How does a small protein grip a surface that is greasy in one place and acidic in the next? That is the problem posed by this DUF1844 domain-containing protein from Myxococcales bacterium. The binder is a nanobody, a single antibody domain that reaches its target mainly through three loops, CDR1, CDR2 and CDR3. Oily side chains should suit the greasy patches and positive charge the acids, but each has to land in the right place. No measured affinities support anything below: the structures and the binding outcomes alike are computed predictions.

Target sequence: MTAPEPSLSDLAEFIAALALAAMGRSPIPGEELPVDRDRAQWLIGLIGKLEASLGPQVDATERQQIVQVLSQLRGLYAKL

Starting nanobody sequence: QVQLQESGGGVVGPGGSLRLACAFSGRTNIAWTIAWFRQTPGEERDFVAAIRLYNGKTSYGDFVEGRFTITRDNAKNTVNLQMNFLKPEDTADYYCAAIAPLALEEEYRYWGQGTQVTVSS

Modelled complex:
């Protein structure tokens, strides 16, 4: 396969981008985004439910990537 | 890991146009942002333009003043910078960067090697 199929960790990273935007974070210098704490919390919770639903069919590397995404987002959220 | 290669730089007269391309290979994510920066020797990098991959939203540095357009070509796996009405002040090395959402500031950015743009009278 020359083009990989999207993975569950890719999905988690995409949801993370939405959560980061809801926490006011932008990769664009000088860009200010409005903070929506409730939306950020809901999106982080969605990743948490994804992680909790992972079964033995998900390989350890992909599981660890999702766990790391969740950990980083929770750390950032706590500092709001 | 992603690798970036800029192309399309060169020498033009004032008012001229150039089209830069940033070709990227390796694993990317639709959640990433691709951006152009520029730098003159001895100065900090200036933000030129960015495009968010998942929704195509663009942003530009104030000095661009509507003269540049950033676009994505999914078929070629490139992000392009069309530069019109070039001024001598636009002379710089132009770099593309790939920015993952969770990577910290400068450390997480993947950078190309740059392409020189020279605008001479």
């Amino acid at each position: 396969m020359t083009a990989p199929e999207p993975s569950l960790s890719d999905l988690a990273e995409f949801i993370a981008a939405l959560a980061l935007a809801a926490m006011g974070r932008s990769p664009i210098p000088g860009e200010e985004l409005p903070v929506d704490r409730d939306r950020a919390q809901w999106l982080i919770g969605l990743i948490g439910k994804l992680e909790a639903s992972l079964g033995p069919q998900v390989d350890a590397t992909e599981r660890q990537q999702i766990v790391q995404v969740l950990s980083q987002l929770r750390g950032l959220y706590a500092k709001l | 890991q992603v690798q970036l290669q800029e192309s399309g730089g060169g020498v033009v007269g004032p008012g001229g146009s150039l089209r830069l391309a940033c070709a990227f290979s390796g694993r990317t994510n639709i959640a990433w942002t691709i951006a152009w920066f520029r730098q003159t020797p001895g100065e900090e990098r200036d933000f030129v333009a960015a495009i968010r991959l998942y929704n195509g939203k663009t942003s530009y540095g104030d000095f661009v003043e509507g003269r540049f357009t950033i676009t994505r070509d999914n078929a070629k796996n490139t992000v392009n910078l069309q530069m019109n009405f070039l001024k001598p002040e636009d002379t710089a090395d132009y770099y593309c960067a790939a920015i993952a959402p969770l990577a910290l500031e400068e450390e997480y950015r993947y950078w190309g090697q740059g392409t020189q743009v020279t605008v001479s009278s």

Residues are numbered sequentially along each chain, so the nanobody numbers may differ from antibody schemes.

On the target, helices offer greasy F14, A17, L18, L20 and V69 alongside acidic D10 and E13. A neighboring loop adds P27, I28 and P29, then acidic E31 and E32. In the starting model, binder R27 forms a salt bridge with target D10, and binder K57 forms one with target E31. Binder I30 and Y54 cover target F14, while binder L102 sits against target L20 and V69.

Each variant below is built on the baseline, the best design so far.

## Variant 1: Y54M and I99L

What happens when Y54 in CDR2 becomes methionine and I99 in CDR3 becomes leucine?

Prediction: this variant is expected to be a much weaker binder, and the baseline stays as it was. In the baseline, binder Y54 lies against target F14 and binder I99 against target P27. With both replacements, the model gives no placement reliable enough to read new contacts from. Both new side chains are still greasy, but methionine lacks tyrosine's aromatic ring, which may matter beside F14. The pair doesn't show which replacement does the harm.

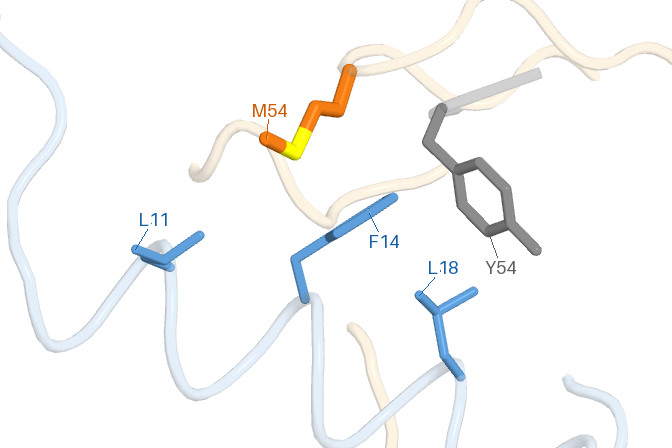
Close-up of Y54M, with the old side chain gray, the new one orange and target residues L11, F14 and L18 blue. Each close-up shows one of several predicted models, with close polar atoms joined by dashes; the text follows the consensus of the predictions, so the two can differ.

## Variant 2: T33A and Y54T

Can two smaller side chains serve here, alanine for T33 in CDR1 and threonine for Y54 in CDR2?

Prediction: the variant is predicted to bind more weakly, so neither replacement is kept. Binder T33 rests on target P27 in the baseline, and binder Y54 on target F14. The modelled position of the variant is too uncertain to say what replaces those contacts. Threonine is much smaller than tyrosine and has no ring, so it probably covers less of F14. The share due to T33A remains unknown.

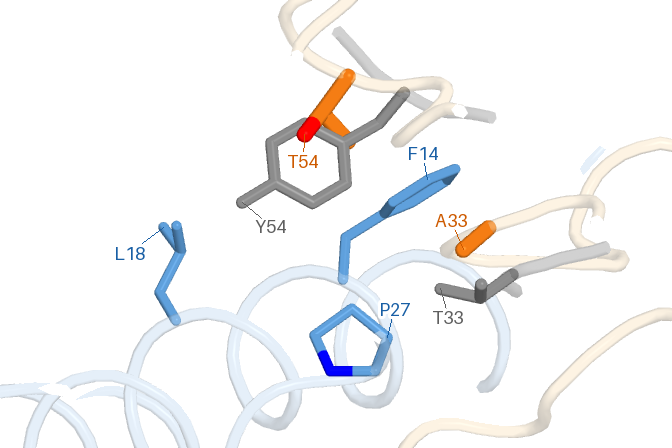
Close-up of Y54T and T33A near target residues F14, L18 and P27.

## Variant 3: A100Y and L102Y

Would two tyrosines in CDR3, at A100 and L102, make better use of this surface?

Prediction: a large predicted loss, and the baseline is unchanged. Binder A100 only grazes target E13, whereas binder L102 is settled against greasy target L20 and V69. No trustworthy arrangement emerges for the two tyrosines. Tyrosine is bulkier and more polar than leucine, which may suit the greasy patch under position 102 poorly.

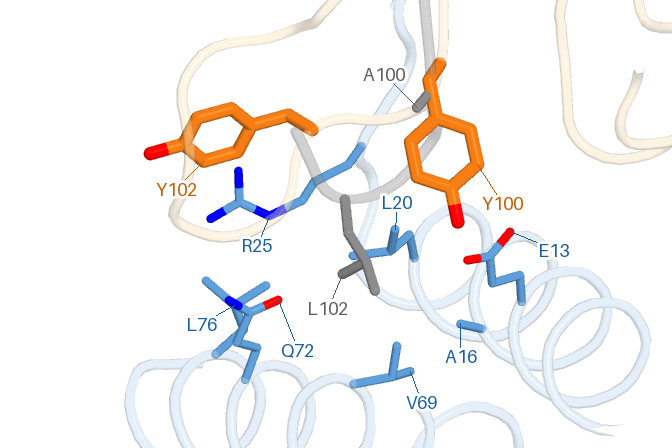
Close-up of L102Y and A100Y with target residues E13, A16, L20, R25, V69, Q72 and L76.

## Variant 4: Y54Q and R109Y

What if Y54 in CDR2 becomes glutamine while R109, late in CDR3, becomes tyrosine?

Prediction: the variant is a poorer predicted binder, and the baseline carries on without it. Binder Y54 covers target F14, and binder R109 makes only slight contact with target P27. Once again the model can't settle on a dependable pose. Glutamine is polar and has no aromatic ring, a likely poor match for F14, though R109Y could also contribute.

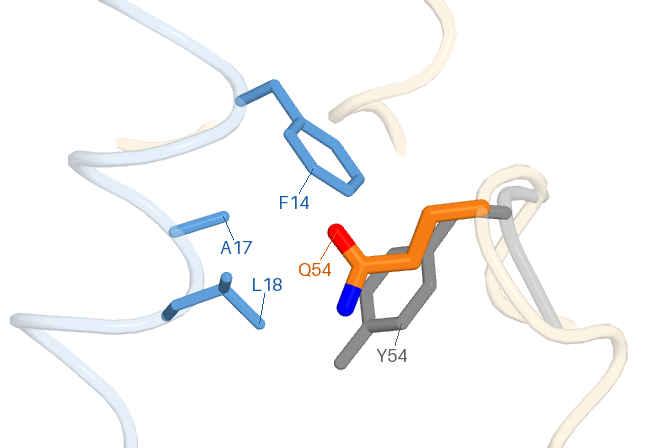
Close-up of Y54Q with target residues F14, A17 and L18.

## Variant 5: T33V and R52W

Does the proline-rich loop of the target prefer greasier partners, valine for T33 in CDR1 and tryptophan for R52 in CDR2?

Prediction: together, these replacements are predicted to impair binding, and they are dropped. In the baseline, both binder residues lie against target P27. The variant's pose is too unsure to reveal any new contacts. One possible reason is that tryptophan gives up arginine's positive charge close to a loop that carries acids, but the pairing leaves this untested.

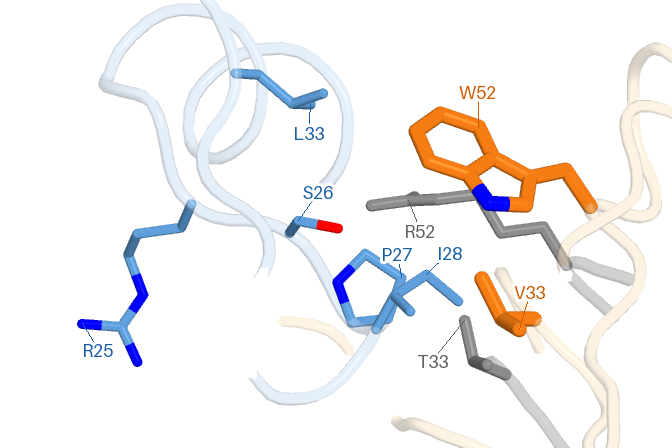
Close-up of R52W and T33V with target residues R25, S26, P27, I28 and L33.

## Variant 6: I30P and T33S

Now two replacements within CDR1: proline for I30 and serine for T33. Do they help or hurt?

Prediction: the variant is predicted to bind more tightly, and both replacements enter the baseline. Binder P30 still covers target F14, as I30 did. Binder S33 gives up the contact with target P27 and lightly meets target I28 instead. Elsewhere, binder P101 moves from target E13 to P27, L102 gains E13 and L104 gains L20, while S59 loses I28. Proline, like isoleucine, is nonpolar, which fits the contact that survives at F14. The contacts don't show which replacement brings the gain.

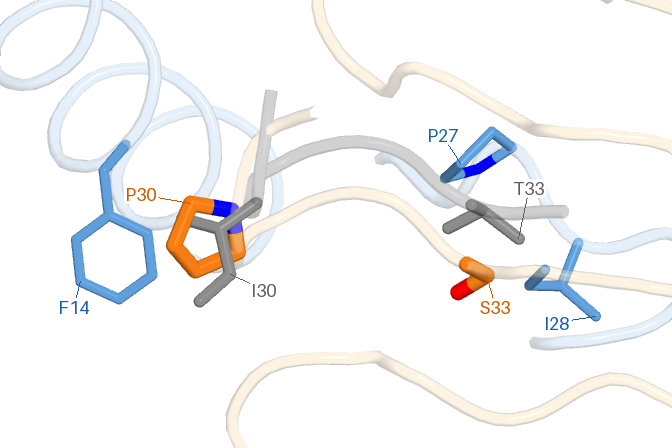
Close-up of I30P and T33S with target residues F14, P27 and I28.

## Variant 7: A100P and P101M

At the tip of CDR3, what follows from changing A100 to proline and P101 to methionine?

Prediction: a further predicted gain, and both replacements are carried forward. Binder P100 makes only light contact, with target E13 and P27. Binder M101 keeps the contacts with target A17 and P27 that P101 had, and adds A21 and S26. Binder S33 and I99 both gain target I28, although L102 loses E13 and L104 loses Q72 and L76. Methionine's longer, greasy side chain probably explains the wider reach at 101, but A100P can't be ruled out as a contributor.

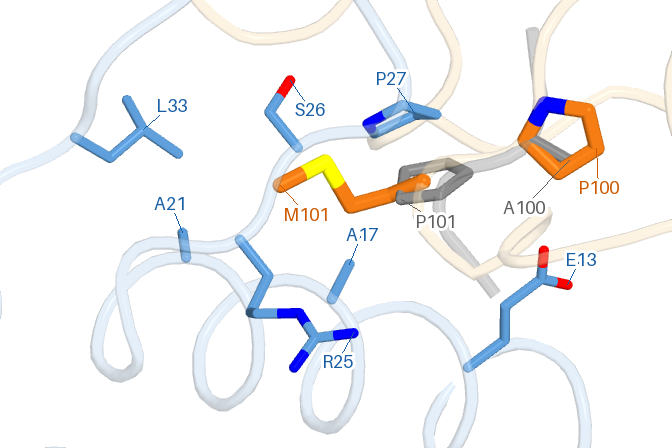
Close-up of P101M and A100P with target residues E13, A17, A21, R25, S26, P27 and L33.

## Variant 8: K57N and P100R

Suppose a positive charge leaves CDR2 through K57N and another arrives in CDR3 through P100R. Is that an even trade?

Prediction: no, the variant is expected to be a weaker binder, and the baseline holds. Binder K57 had a salt bridge with target E31, while N57 has no lasting contact. Binder R100 does gain a salt bridge with target E13. However, binder N29 loses its hydrogen bond to that same E13, S33 loses I28 and L102 loses A16. Asparagine is uncharged and can't replace lysine's attraction to E31, which may be part of the cost.

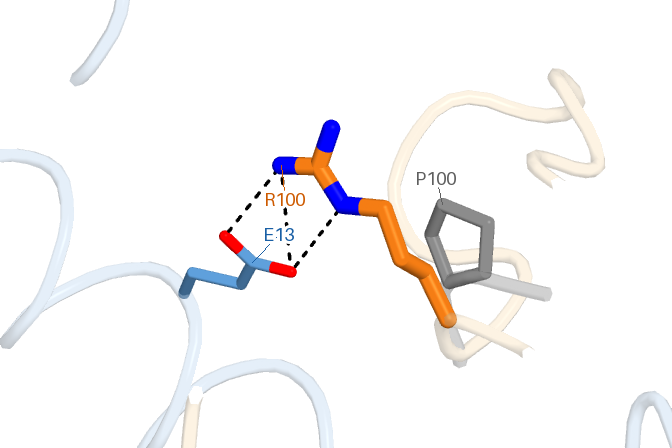
Close-up of P100R with target residue E13.

## Variant 9: A50L and Y54R

What do a larger greasy residue at A50 and a charged one at Y54, both in CDR2, do to the fit?

Prediction: the variant is predicted to bind far more weakly, and the baseline is kept. Binder A50 sits against target I28, and binder Y54 now covers both F14 and L18. The model finds no placement for the variant that can be trusted. Arginine's charge is probably unwelcome against two greasy residues, though the added bulk of L50 might be just as costly.

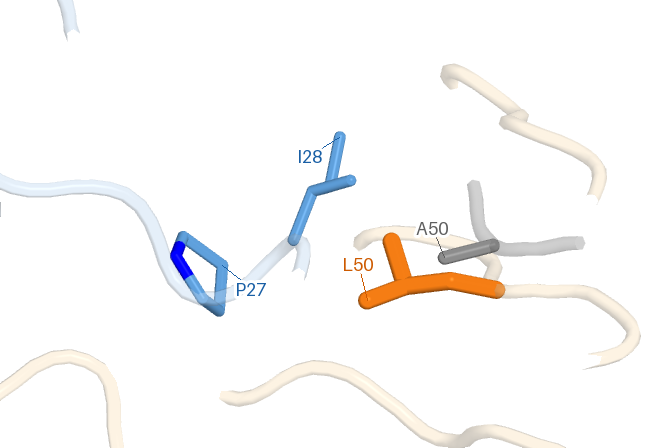
Close-up of A50L with target residues P27 and I28.

## Variant 10: A31G and Y108N

Here A31 in CDR1 shrinks to glycine, and Y108 in CDR3 becomes asparagine. Does losing that much side chain matter?

Prediction: the variant is a better predicted binder, and both replacements join the baseline. Binder A31 packed against target F14, while G31 merely brushes F14 and A17. Position 108 has no lasting target contact before or after. Meanwhile, binder N29 gains contact with F14 and M101 gains L20. Glycine's smaller size may leave room for neighbors near F14, but the contacts don't settle what Y108N adds.

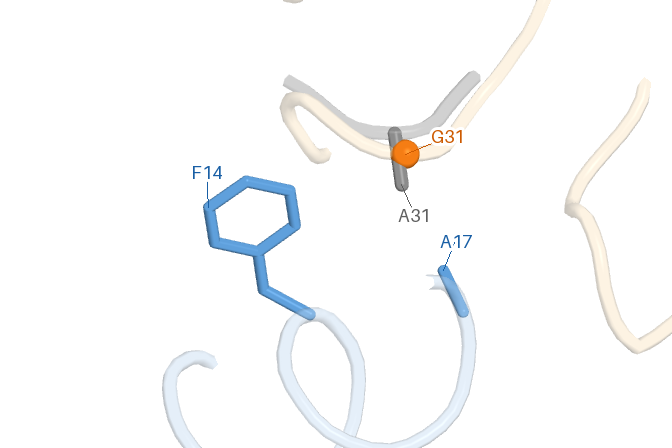
Close-up of A31G with target residues F14 and A17.

## Variant 11: P30W and P100H

Target F14 is aromatic. Would tryptophan at P30 in CDR1 improve on proline, with P100 in CDR3 changed to histidine?

Prediction: this pair is predicted to impair binding severely, and it is not kept. Binder W30 still covers target F14, and H100 keeps the same light contacts as P100. The losses are next door: binder N29 gives up its hydrogen bond to the backbone of target D10 and its packing against E13 and F14. New contacts from binder F37, M101 and L104 don't offset this in the prediction. Tryptophan's size may be what disturbs N29.

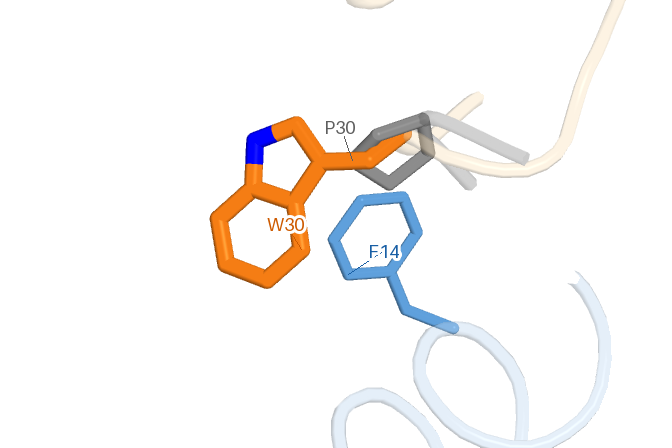
Close-up of P30W with target residue F14.

## Variant 12: P30L and R109Y

What if P30 becomes leucine, a smaller greasy choice than tryptophan, and R109 becomes tyrosine?

Prediction: a large predicted loss, leaving the baseline untouched. Binder P30 covers target F14, and the side chain of binder R109 now hydrogen-bonds to the backbone of target P27. The variant's modelled pose is too doubtful to compare. Leucine is as nonpolar as proline, so simple greasiness doesn't explain the result, and the effect of R109Y can't be separated out.

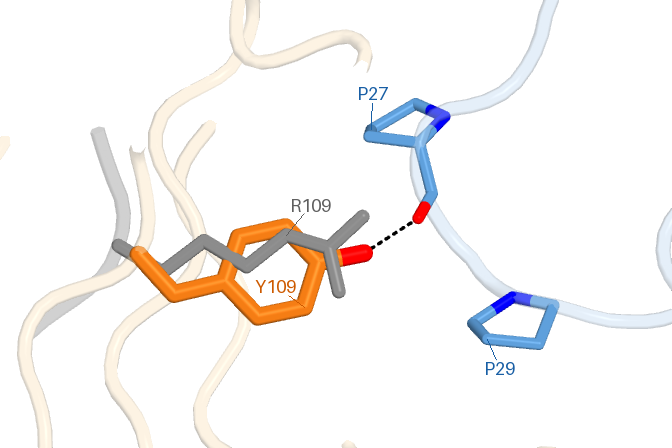
Close-up of R109Y with target residues P27 and P29.

## Variant 13: P100D and L102A

Two CDR3 positions change: P100 to aspartate and L102 to alanine. How does the target receive them?

Prediction: the variant is predicted to bind more weakly, and the baseline remains. Binder D100 sits close to target E13, which carries the same negative charge. Binder L102 had touched target A16, L20 and V69; A102 keeps A16, adds A17 and loses the other two. Binder S59 gains a hydrogen bond to target E31, but S33 and I99 both lose I28. Repulsion at E13 is a plausible cause, as is alanine's smaller greasy surface.

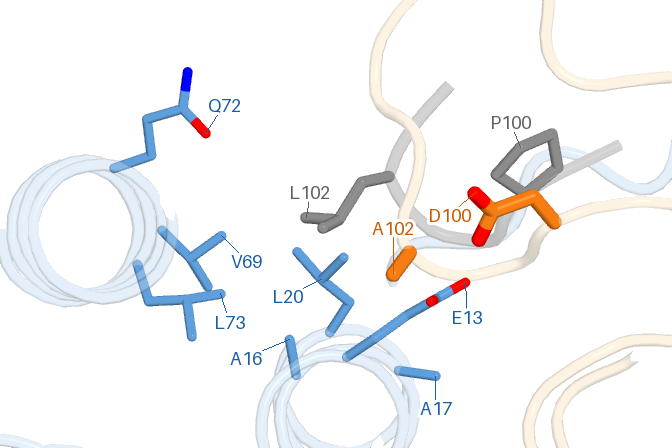
Close-up of L102A and P100D with target residues E13, A16, A17, L20, V69, Q72 and L73.

## Variant 14: L102N and L104Y

Can a polar asparagine at L102 be balanced by a tyrosine at L104, also in CDR3?

Prediction: binding is predicted to be about the same, so the baseline is retained. Binder N102 keeps only a faint contact with target L20, losing A16 and V69. Binder Y104, where leucine had just grazed target L76, now hydrogen-bonds to R25 and lies against R25, S26 and P27. Tyrosine's larger, partly polar side chain may make up for what asparagine loses.

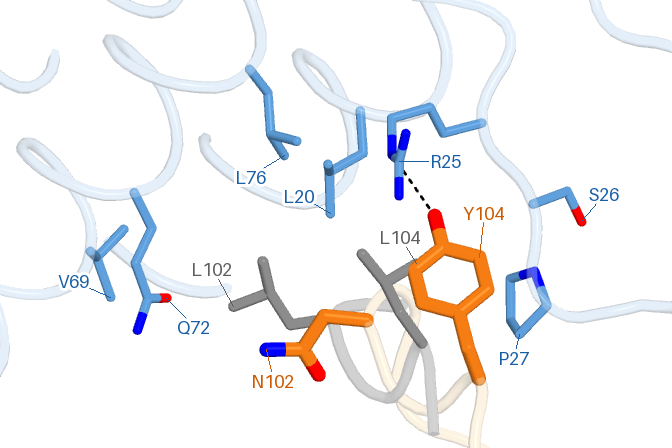
Close-up of L102N and L104Y with target residues L20, R25, S26, P27, V69, Q72 and L76.

## Variant 15: M101V and R109A

How much depends on the longer side chains in CDR3, if M101 shortens to valine and R109 to alanine?

Prediction: a great deal, it seems, since the variant is expected to be a far weaker binder. The baseline is unchanged. Binder V101 keeps target A17 and meets E13, but loses L20, A21 and S26. Binder A109 loses the hydrogen bond to the backbone of target P27 and touches nothing lastingly. Binder I99 also loses I28. The shared reason is probably size: both new side chains are too short to keep these contacts.

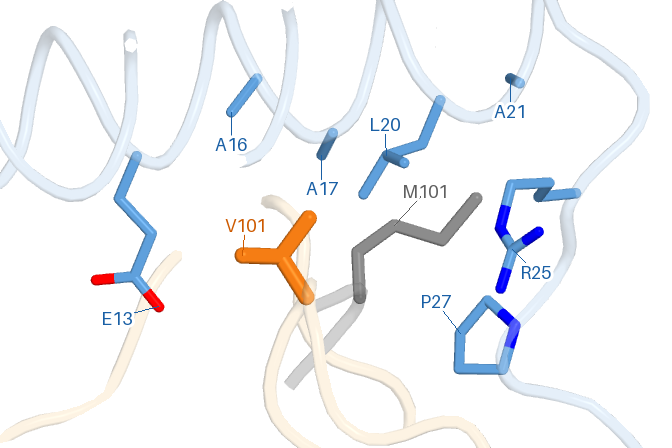
Close-up of M101V with target residues E13, A16, A17, L20, A21, R25 and P27.

## Variant 16: R27N and Y54L

What if R27 in CDR1 loses its charge to asparagine, and Y54 in CDR2 becomes a greasy leucine?

Prediction: the variant is predicted to bind much more weakly, and neither replacement is adopted. Binder R27 forms salt bridges with target D10 and E13, and binder Y54 covers F14 and L18. No dependable pose is found for the variant. Asparagine can't form those salt bridges, which is a likely part of the loss, though Y54L may share it.

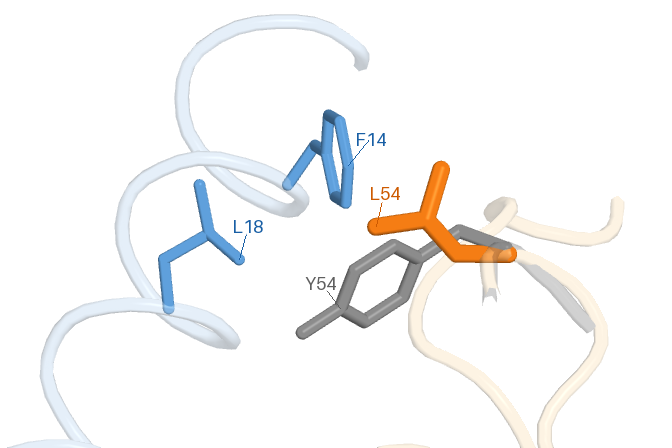
Close-up of Y54L, laid onto the earlier design's pose, with target residues F14 and L18.

## Variant 17: P30I and S33I

Finally for CDR1, would isoleucine at both P30 and S33 strengthen the greasy contacts?

Prediction: the variant is a much poorer predicted binder, and the baseline stands. Binder I30 still covers target F14, and I33 touches both P27 and I28, more than S33 did. Yet binder N29 loses F14, K57 loses its packing on E31 and I99 loses I28. Isoleucine's bulk at 33 may upset its surroundings, but the contacts don't fully explain so large a drop.

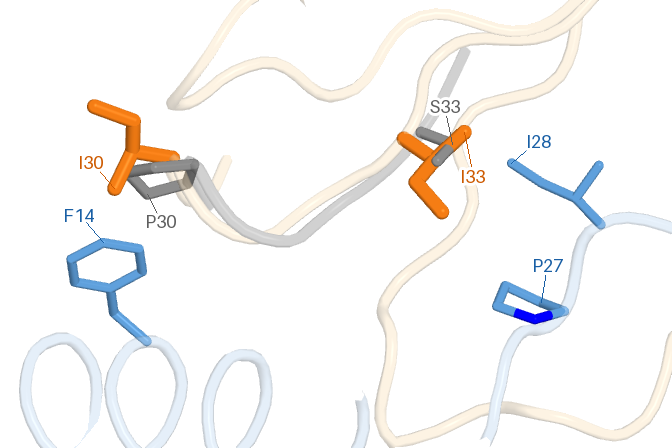
Close-up of S33I and P30I with target residues F14, P27 and I28.

## The best design

The best design is the baseline set by A31G and Y108N. It carries six replacements relative to the start: I30P, A31G, T33S, A100P, P101M and Y108N. Overall, it is predicted to bind far more tightly than the starting nanobody, and its modelled interface is a confident one.

Final nanobody sequence: QVQLQESGGGVVGPGGSLRLACAFSGRTNPGWSIAWFRQTPGEERDFVAAIRLYNGKTSYGDFVEGRFTITRDNAKNTVNLQMNFLKPEDTADYYCAAIPMLALEEENRYWGQGTQVTVSS

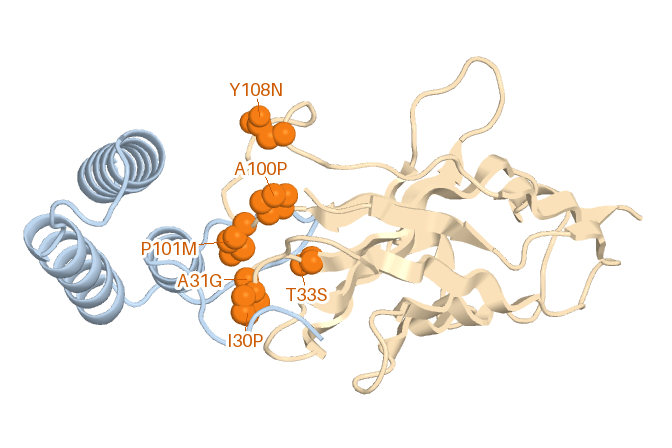
The whole final complex, with the target pale blue, the binder pale orange and the side chains that differ from the start shown as orange spheres.

## What this target wants from a binder

The predictions favor positive charge facing the target's acids. Binder R27 pairs with D10 and E13, while R52 and K57 pair with E31. Replacing any of the three appears only in losing variants, always with a second replacement alongside. Charge isn't welcome everywhere, though: at position 100, both arginine and aspartate come with predicted losses, as do tyrosine and histidine. Proline is the favored residue there.

Over target F14 and L18, the predictions favor tyrosine at binder position 54. Methionine, threonine, glutamine, arginine and leucine all appear in weaker variants, although none was tried alone. Proline is favored at position 30, where tryptophan, leucine and isoleucine all accompany large losses. Small residues suit the neighbors, glycine at 31 and serine at 33. Small size isn't enough at 33, since alanine also appears in a losing variant, as do valine and isoleucine.

In CDR3, a long, greasy methionine at 101 reaches A17, L20, A21 and S26. Leucine at 102 suits A16, L20 and V69; tyrosine and alanine there accompany losses, while asparagine breaks even only alongside L104Y. Arginine at 109 is worth keeping for its hydrogen bond to the backbone of P27.

What to avoid, then, is losing the positive charges that face acids, replacing Y54, adding bulk at 30 or 33, and judging a replacement by its own contacts alone. Several losing variants keep the contact at the changed position but lose others nearby. Because every variant pairs two replacements, these lessons are strongest where several variants agree, and they remain predictions until binding is measured.